# Editing an antibody Fv against YfcL

The target was the YfcL protein from Alteromonadaceae: MMMNFEQYCAAIEAAFDATVEQGSDDELFMAGYLHGHFSLVVARCELDASLTITALQSAMQESLQQAFEKGELDGDDQQQVQRFWLGLQPA

The starting binder was an antibody Fv with heavy (H:) and light (L:) chains, each numbered sequentially: VH: QVQLQESGPGLVKPSETLSLTCTVSGGSIRGFSWSWVRQPPGKGLEWIGYIRFFRTTYYNPSLKSRLTISVDMSKSQFSLTLSSATAADTAVYYCARDDVYYRPIALAYWGQGTLVTVSS VL: DIVMTQSPLSLPVTPGEPASISCRSSQSLEADNGLNALAWYLQKPGQSPQLLIYLGFKRASGVPDRFSGSGSGTDFTLKISRVEAEDVGVYYCMQSLELPHTFGQGTRLEIK

Predicted structure:
Amino acid sequence: MMMNFEQYCAAIEAAFDATVEQGSDDELFMAGYLHGHFSLVVARCELDASLTITALQSAMQESLQQAFEKGELDGDDQQQVQRFWLGLQPA
Amino acid sequence: QVQLQESGPGLVKPSETLSLTCTVSGGSIRGFSWSWVRQPPGKGLEWIGYIRFFRTTYYNPSLKSRLTISVDMSKSQFSLTLSSATAADTAVYYCARDDVYYRPIALAYWGQGTLVTVSS
Amino acid sequence: DIVMTQSPLSLPVTPGEPASISCRSSQSLEADNGLNALAWYLQKPGQSPQLLIYLGFKRASGVPDRFSGSGSGTDFTLKISRVEAEDVGVYYCMQSLELPHTFGQGTRLEIK
């Protein structure tokens, strides 16, 4: 069965919660950073009525790319954050 | 289920340092943004500052020169110090958790507040 | 500093009737992502503030659906479709677009 938007977001939130409980300091930093982006992206999708997994994934990449271009994170942190984001999403 | 509780002296002498601690229970202090807000008696709310994931601080520019916000992860606490206190610093002080880390701020959980009086 | 102006400052309401509170900012609150950096809080008598609405429109967890937020740019509105006795208190809007983050002066909602 395919997940809908709400189920997909709920799975990602559960993965954030698991990281808060069990993660290393580096993982907690990445989770905190990503959760901020994720929360705003979800709100944007809701406002635009674009409640699809594809819309979520595209908006998340755009949000991270814009932040990276502003120099918020160094290159090592950027790579770690990207890898961590991929791991938070359901298979 | 997350609970925040302010603690510290209720009376501070002028020119001394105002110090408050917020203890977080029923949840993790990790991965969130933690704010201080104050309310002078009978008046409105004033944002003081926040600390994001115990690393980055953002301060109200009017207080920045006197203000420090810090986190003690081992005690599940974050703290406020405001040096050179004056009567204008008399207020109820609230700690709060911001669930939207990046921007904009949304303070979803608040402590009960503690009155600090700056007086001789 | 961004100035937040609320109206009315005092709002007496009969239970069961609607209420509307306005918040105007001295400059646009639209952030880079197109979302508005505007939140609404209720401070009930003797209590800490509680979050009602954030991003101008989104209800916080546990907030009844009789509360709704709307507006964009510089003009924002909080609506209560049917006021209940538990809604009494002071309502504050807050901007978080830039430092210092600032609150409106508050609107006191009272049962008449």

All structures and changes in binding described here were predicted by computer, and none was measured.

## The light chain at target Glu46 and Leu47

The first candidate was H:Arg55Gly/L:Lys58Val. H:Arg55 had only grazed target Phe29, while L:Lys58 had formed a salt bridge with target Glu46. Predicted binding was far worse than that of the starting design, which remained the running best. The variant could not be placed reliably on the target. Valine cannot pair with a carboxylate, so the lost salt bridge was a plausible cause, although glycine may also have loosened the heavy-chain loop.

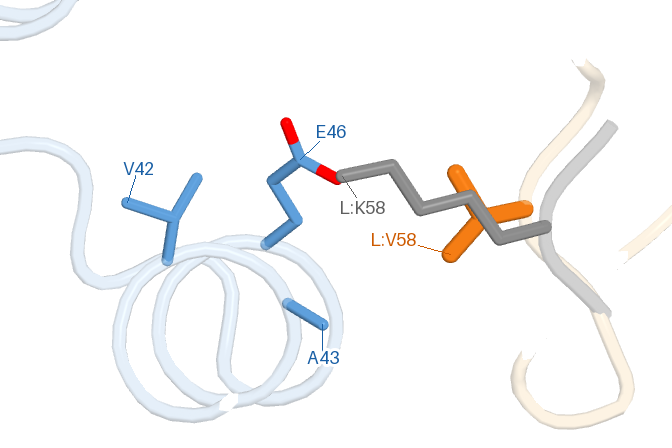
L:Lys58Val beside target Val42, Ala43 and Glu46, with the old side chain in gray, the new one in orange and target residues in blue. Only one of the repeated predictions is pictured each time, with dashes for its possible hydrogen bonds; the text follows the consensus of the predictions, so the two can differ.

In H:Ser28Asp/L:Phe57Leu, the serine had brushed target Val20, and the phenylalanine had rested against target Ala43 and Leu47. The variant was predicted to bind much less strongly than the running best, and its position was uncertain. Leucine may have covered this nonpolar patch less well than a flat ring, but the added charge could also have mattered.

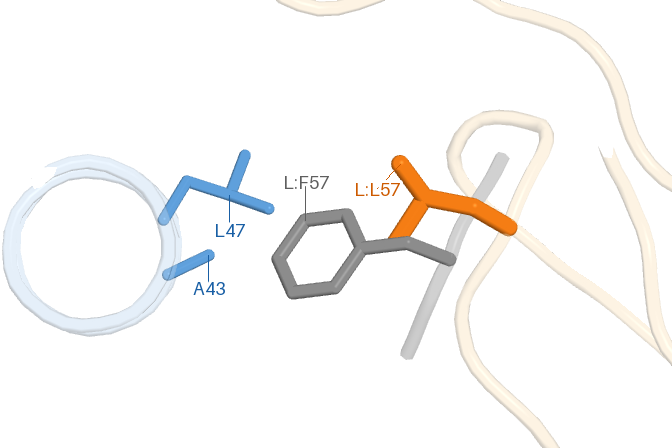
L:Phe57Leu beside target Ala43 and Leu47.

## The heavy chain around target Leu28

H:Gly31Arg/L:Lys58Ile replaced a glycine in faint contact with target Leu28 and Gly32, along with the lysine paired with target Glu46. The computed effect on binding was negative, and no dependable complex emerged. Isoleucine could not keep the salt bridge, and arginine may have crowded a spot that had held no side chain.

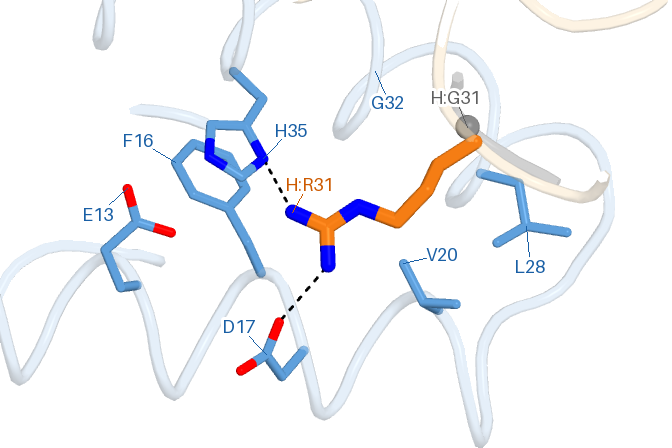
H:Gly31Arg among target residues including Val20, Leu28, Gly32 and His35.

H:Phe53Tyr/L:Phe57Ile changed two rings, the first lying on target Leu28 and Phe29 and the second on target Ala43 and Leu47. As modelled, the variant was a weaker binder, with no well-defined placement. A hydroxyl is costly to bury among nonpolar groups, and branched isoleucine is shaped quite unlike a ring, so either edit could have been responsible.

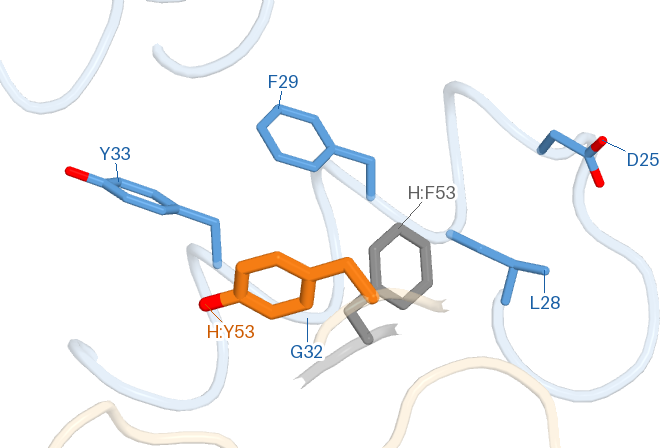
H:Phe53Tyr near target Asp25, Leu28, Phe29, Gly32 and Tyr33.

## Along the target from Gly23 to Glu46

Next came H:Arg103Met/L:Leu35Gln. H:Arg103 had just reached target Leu40, and L:Leu35 had nestled against target Leu40, Ala43 and Arg44. Predicted binding worsened sharply, and the complex was too uncertain to show new contacts. A polar amide probably suited the leucine's greasy site poorly, though its effect could not be separated from that of losing the arginine.

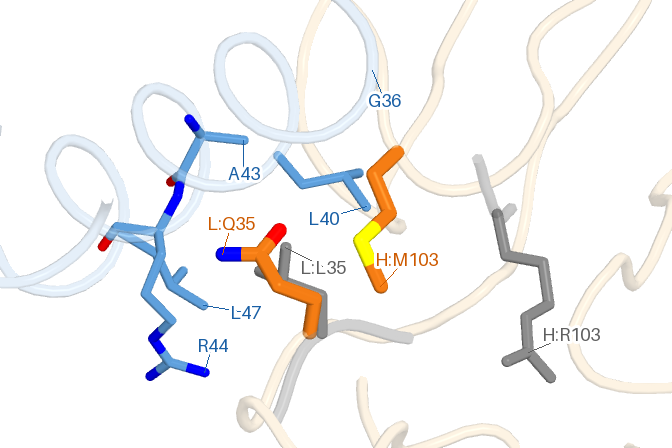
L:Leu35Gln and H:Arg103Met, laid onto the earlier design's pose, near target Gly36, Leu40, Ala43, Arg44 and Leu47.

H:Arg30Asn/L:Lys58Ile edited two basic residues. H:Arg30 had made a salt bridge with target Asp25, hydrogen-bonded to the backbone of target Gly23 and leaned on target Leu28, while L:Lys58 had paired with target Glu46. The edits made computed binding much weaker and left no trustworthy bound arrangement. The likely reason was that neither short, neutral replacement could partner the acidic residue opposite it.

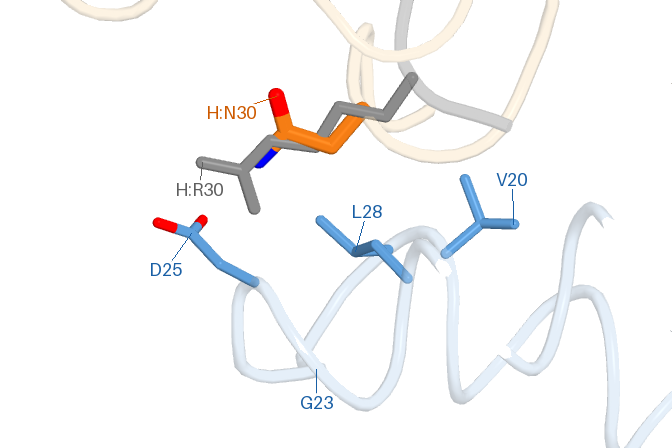
H:Arg30Asn near target Val20, Gly23, Asp25 and Leu28.

H:Tyr101Thr/L:Lys58Gly exchanged a tyrosine lying over target Gly32 and Gly36, together with the same salt-bridging lysine. Binding was expected to be far poorer than that of the running best, still the starting design. Without a reliable complex, the threonine's part was unclear. Every candidate lacking L:Lys58 had fared badly, which suggested that its charge mattered, although it had never been edited alone.

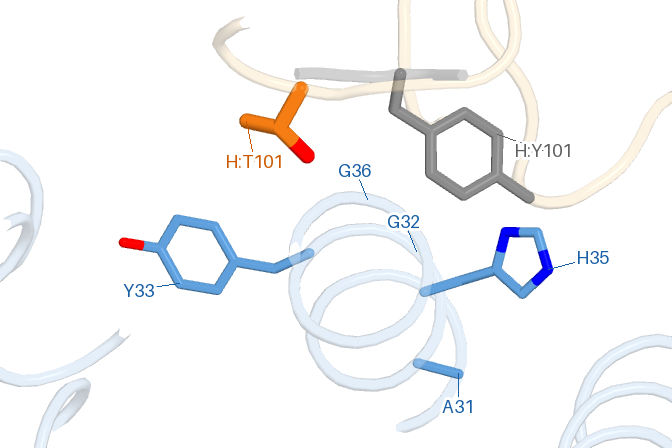
H:Tyr101Thr near target Ala31, Gly32, Tyr33, His35 and Gly36.

## The light chain around target Arg44

In H:Phe53Leu/L:Asn33Trp, the phenylalanine had sat against target Leu28 and Phe29, and the asparagine had hydrogen-bonded through its backbone to target Arg44. This variant was predicted to bind more strongly, and it became the running best.

L:Trp33 kept the backbone bond, spread over target Val41, Arg44, Ala59, Glu62 and Ser63, and added a hydrogen bond to that serine. H:Leu53 only skimmed target Leu28 and Phe29, while H:Tyr102 gained contact with target Gly32. Tryptophan offers both a broad face and a hydrogen-bond donor, making it the likelier source of the gain, though the two edits were assessed together.

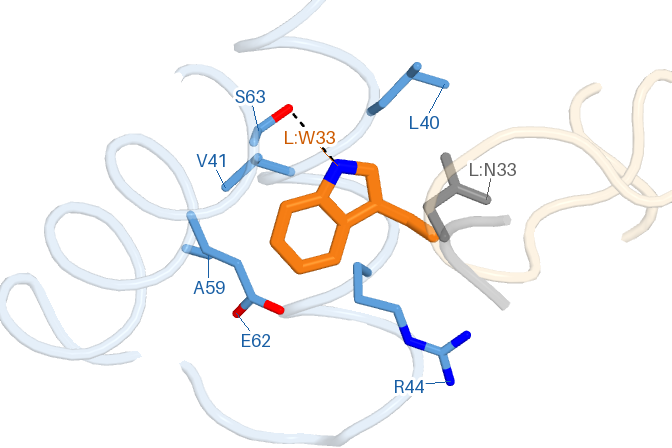
L:Asn33Trp among target Leu40, Val41, Arg44, Ala59, Glu62 and Ser63.

The single edit L:Phe57Met replaced the ring on target Ala43 and Leu47. Its predicted effect on binding was negative, and it was not kept. Methionine made no lasting contact with the target. In line with the earlier leucine and isoleucine variants, this suggested that the site needed a rigid, flat side chain as well as a nonpolar one.

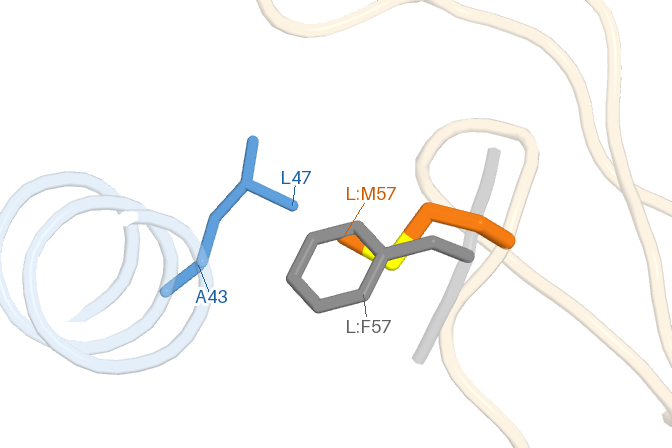
L:Phe57Met beside target Ala43 and Leu47.

H:Tyr102Phe/L:Leu35Ile followed. In the running best, the tyrosine had touched target Gly32 and Tyr33, and the leucine target Leu40 and Ala43. Modelled with the target, the variant was a much stronger binder, and both edits were carried forward.

H:Phe102 kept the tyrosine's contacts, and L:Ile35 extended the leucine's to target Arg44. Nearby, L:Phe57 picked up target Glu46, while L:Leu55 let go of target Leu40. Isoleucine may have fitted the helix more snugly, and removing the hydroxyl may have made the heavy-chain ring easier to bury. These modest shifts did not fully explain so large a gain.

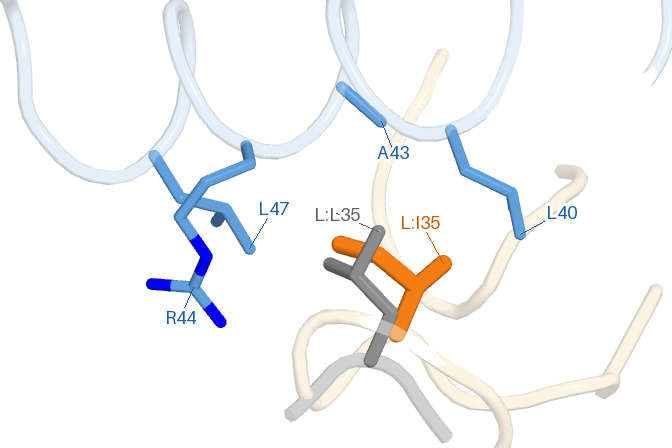
L:Leu35Ile near target Leu40, Ala43, Arg44 and Leu47.

L:Trp33Gly/L:Ile35Leu altered the tryptophan reaching from target Val41 and Arg44 across to Ser63, and the isoleucine on target Leu40, Ala43 and Arg44. Computed binding worsened greatly, so the running best stood. L:Gly33 held only the backbone bond, and L:Leu35 touched only target Leu40. L:Leu55 regained that same residue, and L:Phe57 lost target Glu46. Reduced packing at both edited positions probably accounted for the drop.

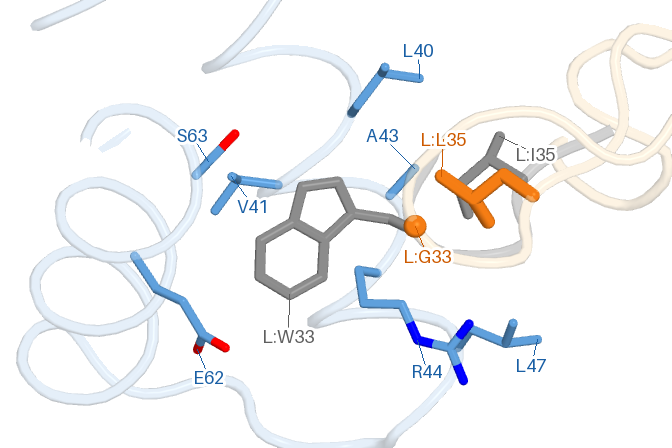
L:Trp33Gly and L:Ile35Leu near target residues including Leu40, Val41, Ala43, Arg44 and Ser63.

L:Trp33Asp/L:Lys58Ala replaced the tryptophan covering that same patch and the lysine bridged to target Glu46. The pair made predicted binding far weaker and gave no credible placement. Ring packing and the salt bridge were presumably both lost, and the aspartate may also have been repelled by target Glu62.

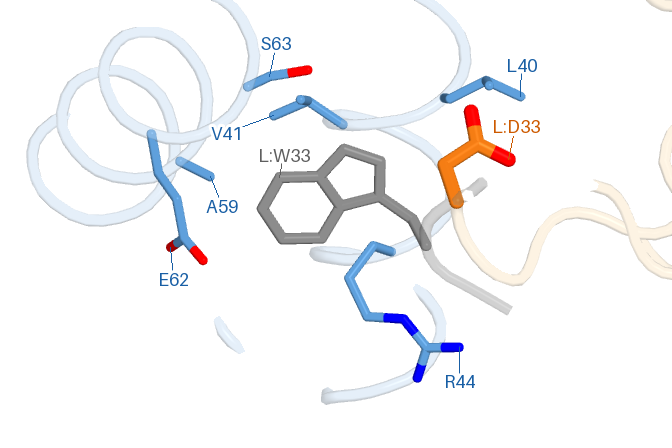
L:Trp33Asp, laid onto the earlier design's pose, near target Val41, Arg44, Ala59, Glu62 and Ser63.

L:Trp33Phe changed only the tryptophan, which had contacted target Val41, Arg44, Ala59, Glu62 and Ser63. The variant was expected to bind less strongly than the running best and was set aside. Phenylalanine kept the backbone bond and some packing, but it missed target Ala59 and Glu62 and made no hydrogen bond to target Ser63. Tryptophan's larger ring system and its NH group therefore seemed to offer more than aromatic character alone.

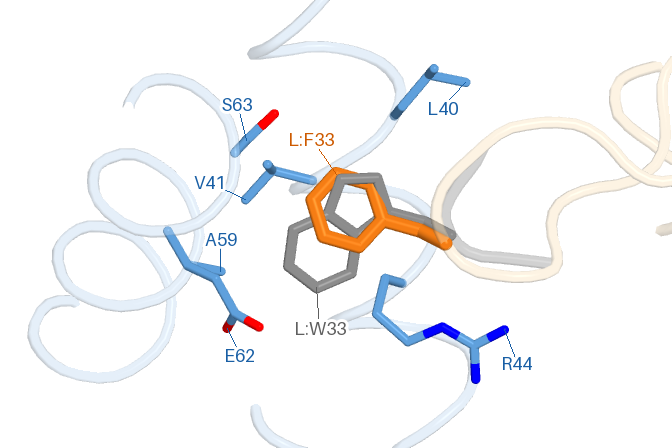
L:Trp33Phe among target Leu40, Val41, Arg44, Ala59, Glu62 and Ser63.

## CDR-H3 over target Gly32

In H:Tyr101Phe/L:Phe57Leu, the tyrosine had lain on target Gly32, and the phenylalanine on target Ala43, Glu46 and Leu47. The modelled effect on binding was strongly negative, and neither edit was kept. H:Phe101 retained target Gly32 and added Ala31, whereas L:Leu57 reached only target Leu47. The light-chain edit was the more probable cause, given the earlier result with methionine there.

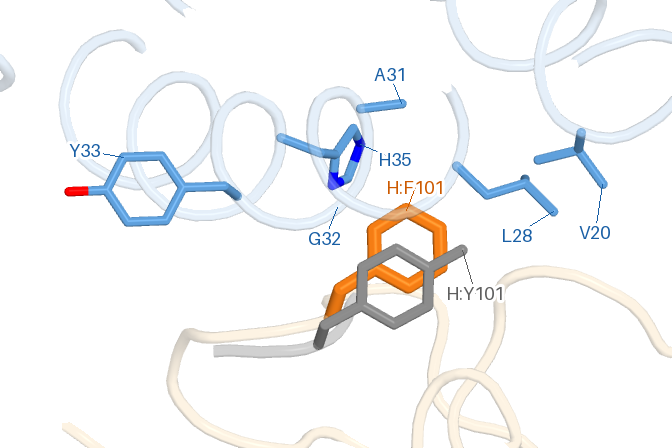
H:Tyr101Phe near target Val20, Leu28, Ala31, Gly32, Tyr33 and His35.

H:Tyr101Pro replaced the same tyrosine on target Gly32, with no accompanying edit. Predicted binding was far better than that of the running best, and the edit was kept. Proline stayed on target Gly32, while H:Phe54 gained contact with target Phe29 and H:Ile105 with target Ser39. Glycine leaves a helix surface open to close approach, so a compact residue that also stiffened the loop may have let its neighbours settle against the target.

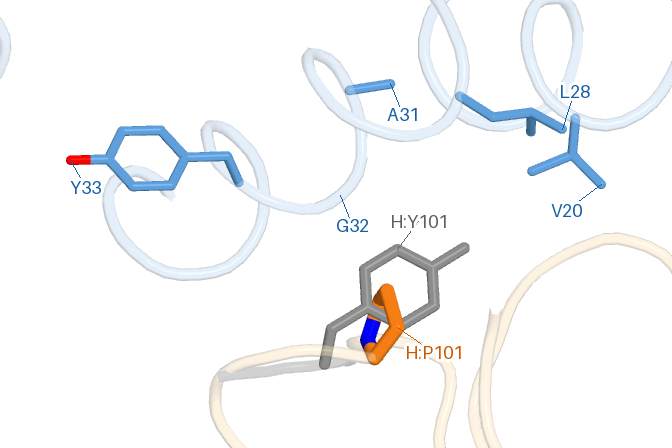
H:Tyr101Pro near target Val20, Leu28, Ala31, Gly32 and Tyr33.

## The interface as a whole

The best design overall carried H:Phe53Leu/H:Tyr101Pro/H:Tyr102Phe/L:Asn33Trp/L:Leu35Ile. It was predicted to bind far better than the starting design, and its interface was modelled with confidence.

Its sequence was: VH: QVQLQESGPGLVKPSETLSLTCTVSGGSIRGFSWSWVRQPPGKGLEWIGYIRLFRTTYYNPSLKSRLTISVDMSKSQFSLTLSSATAADTAVYYCARDDVPFRPIALAYWGQGTLVTVSS VL: DIVMTQSPLSLPVTPGEPASISCRSSQSLEADWGINALAWYLQKPGQSPQLLIYLGFKRASGVPDRFSGSGSGTDFTLKISRVEAEDVGVYYCMQSLELPHTFGQGTRLEIK

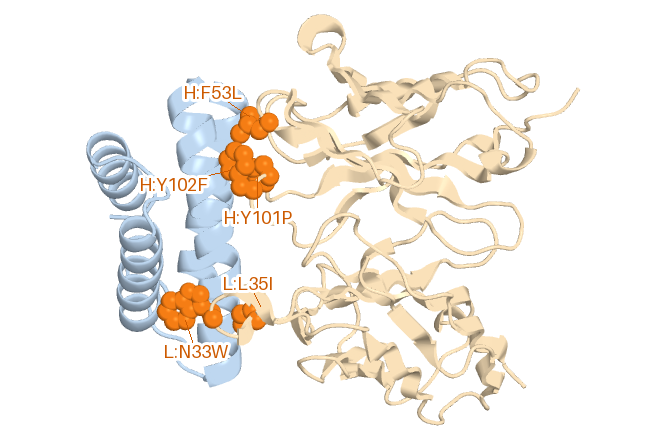
The whole final complex, with the target in pale blue, the binder in pale orange and the side chains that differ from the start as orange spheres.

On the light chain, the predictions favored tryptophan at L:33, spanning target Val41 and Arg44 and bonding to target Ser63, and phenylalanine at L:57, over target Ala43 and Leu47. On the heavy chain, they favored compact, rigid proline at H:101, against target Gly32. Single edits supported each of these choices. Nonpolar L:Ile35 by target Leu40 and H:Phe102 by target Phe29 and Gly32 were favored as a pair, while H:Leu53 appeared at least tolerated.

The predictions also favored keeping positive charges opposite the target's acids, with H:Arg30 at target Asp25 and L:Lys58 at target Glu46, although that evidence came only from paired edits. They argued against neutral residues at those two positions, smaller side chains at L:33, non-aromatic ones at L:57 and, less certainly, a polar one at L:35.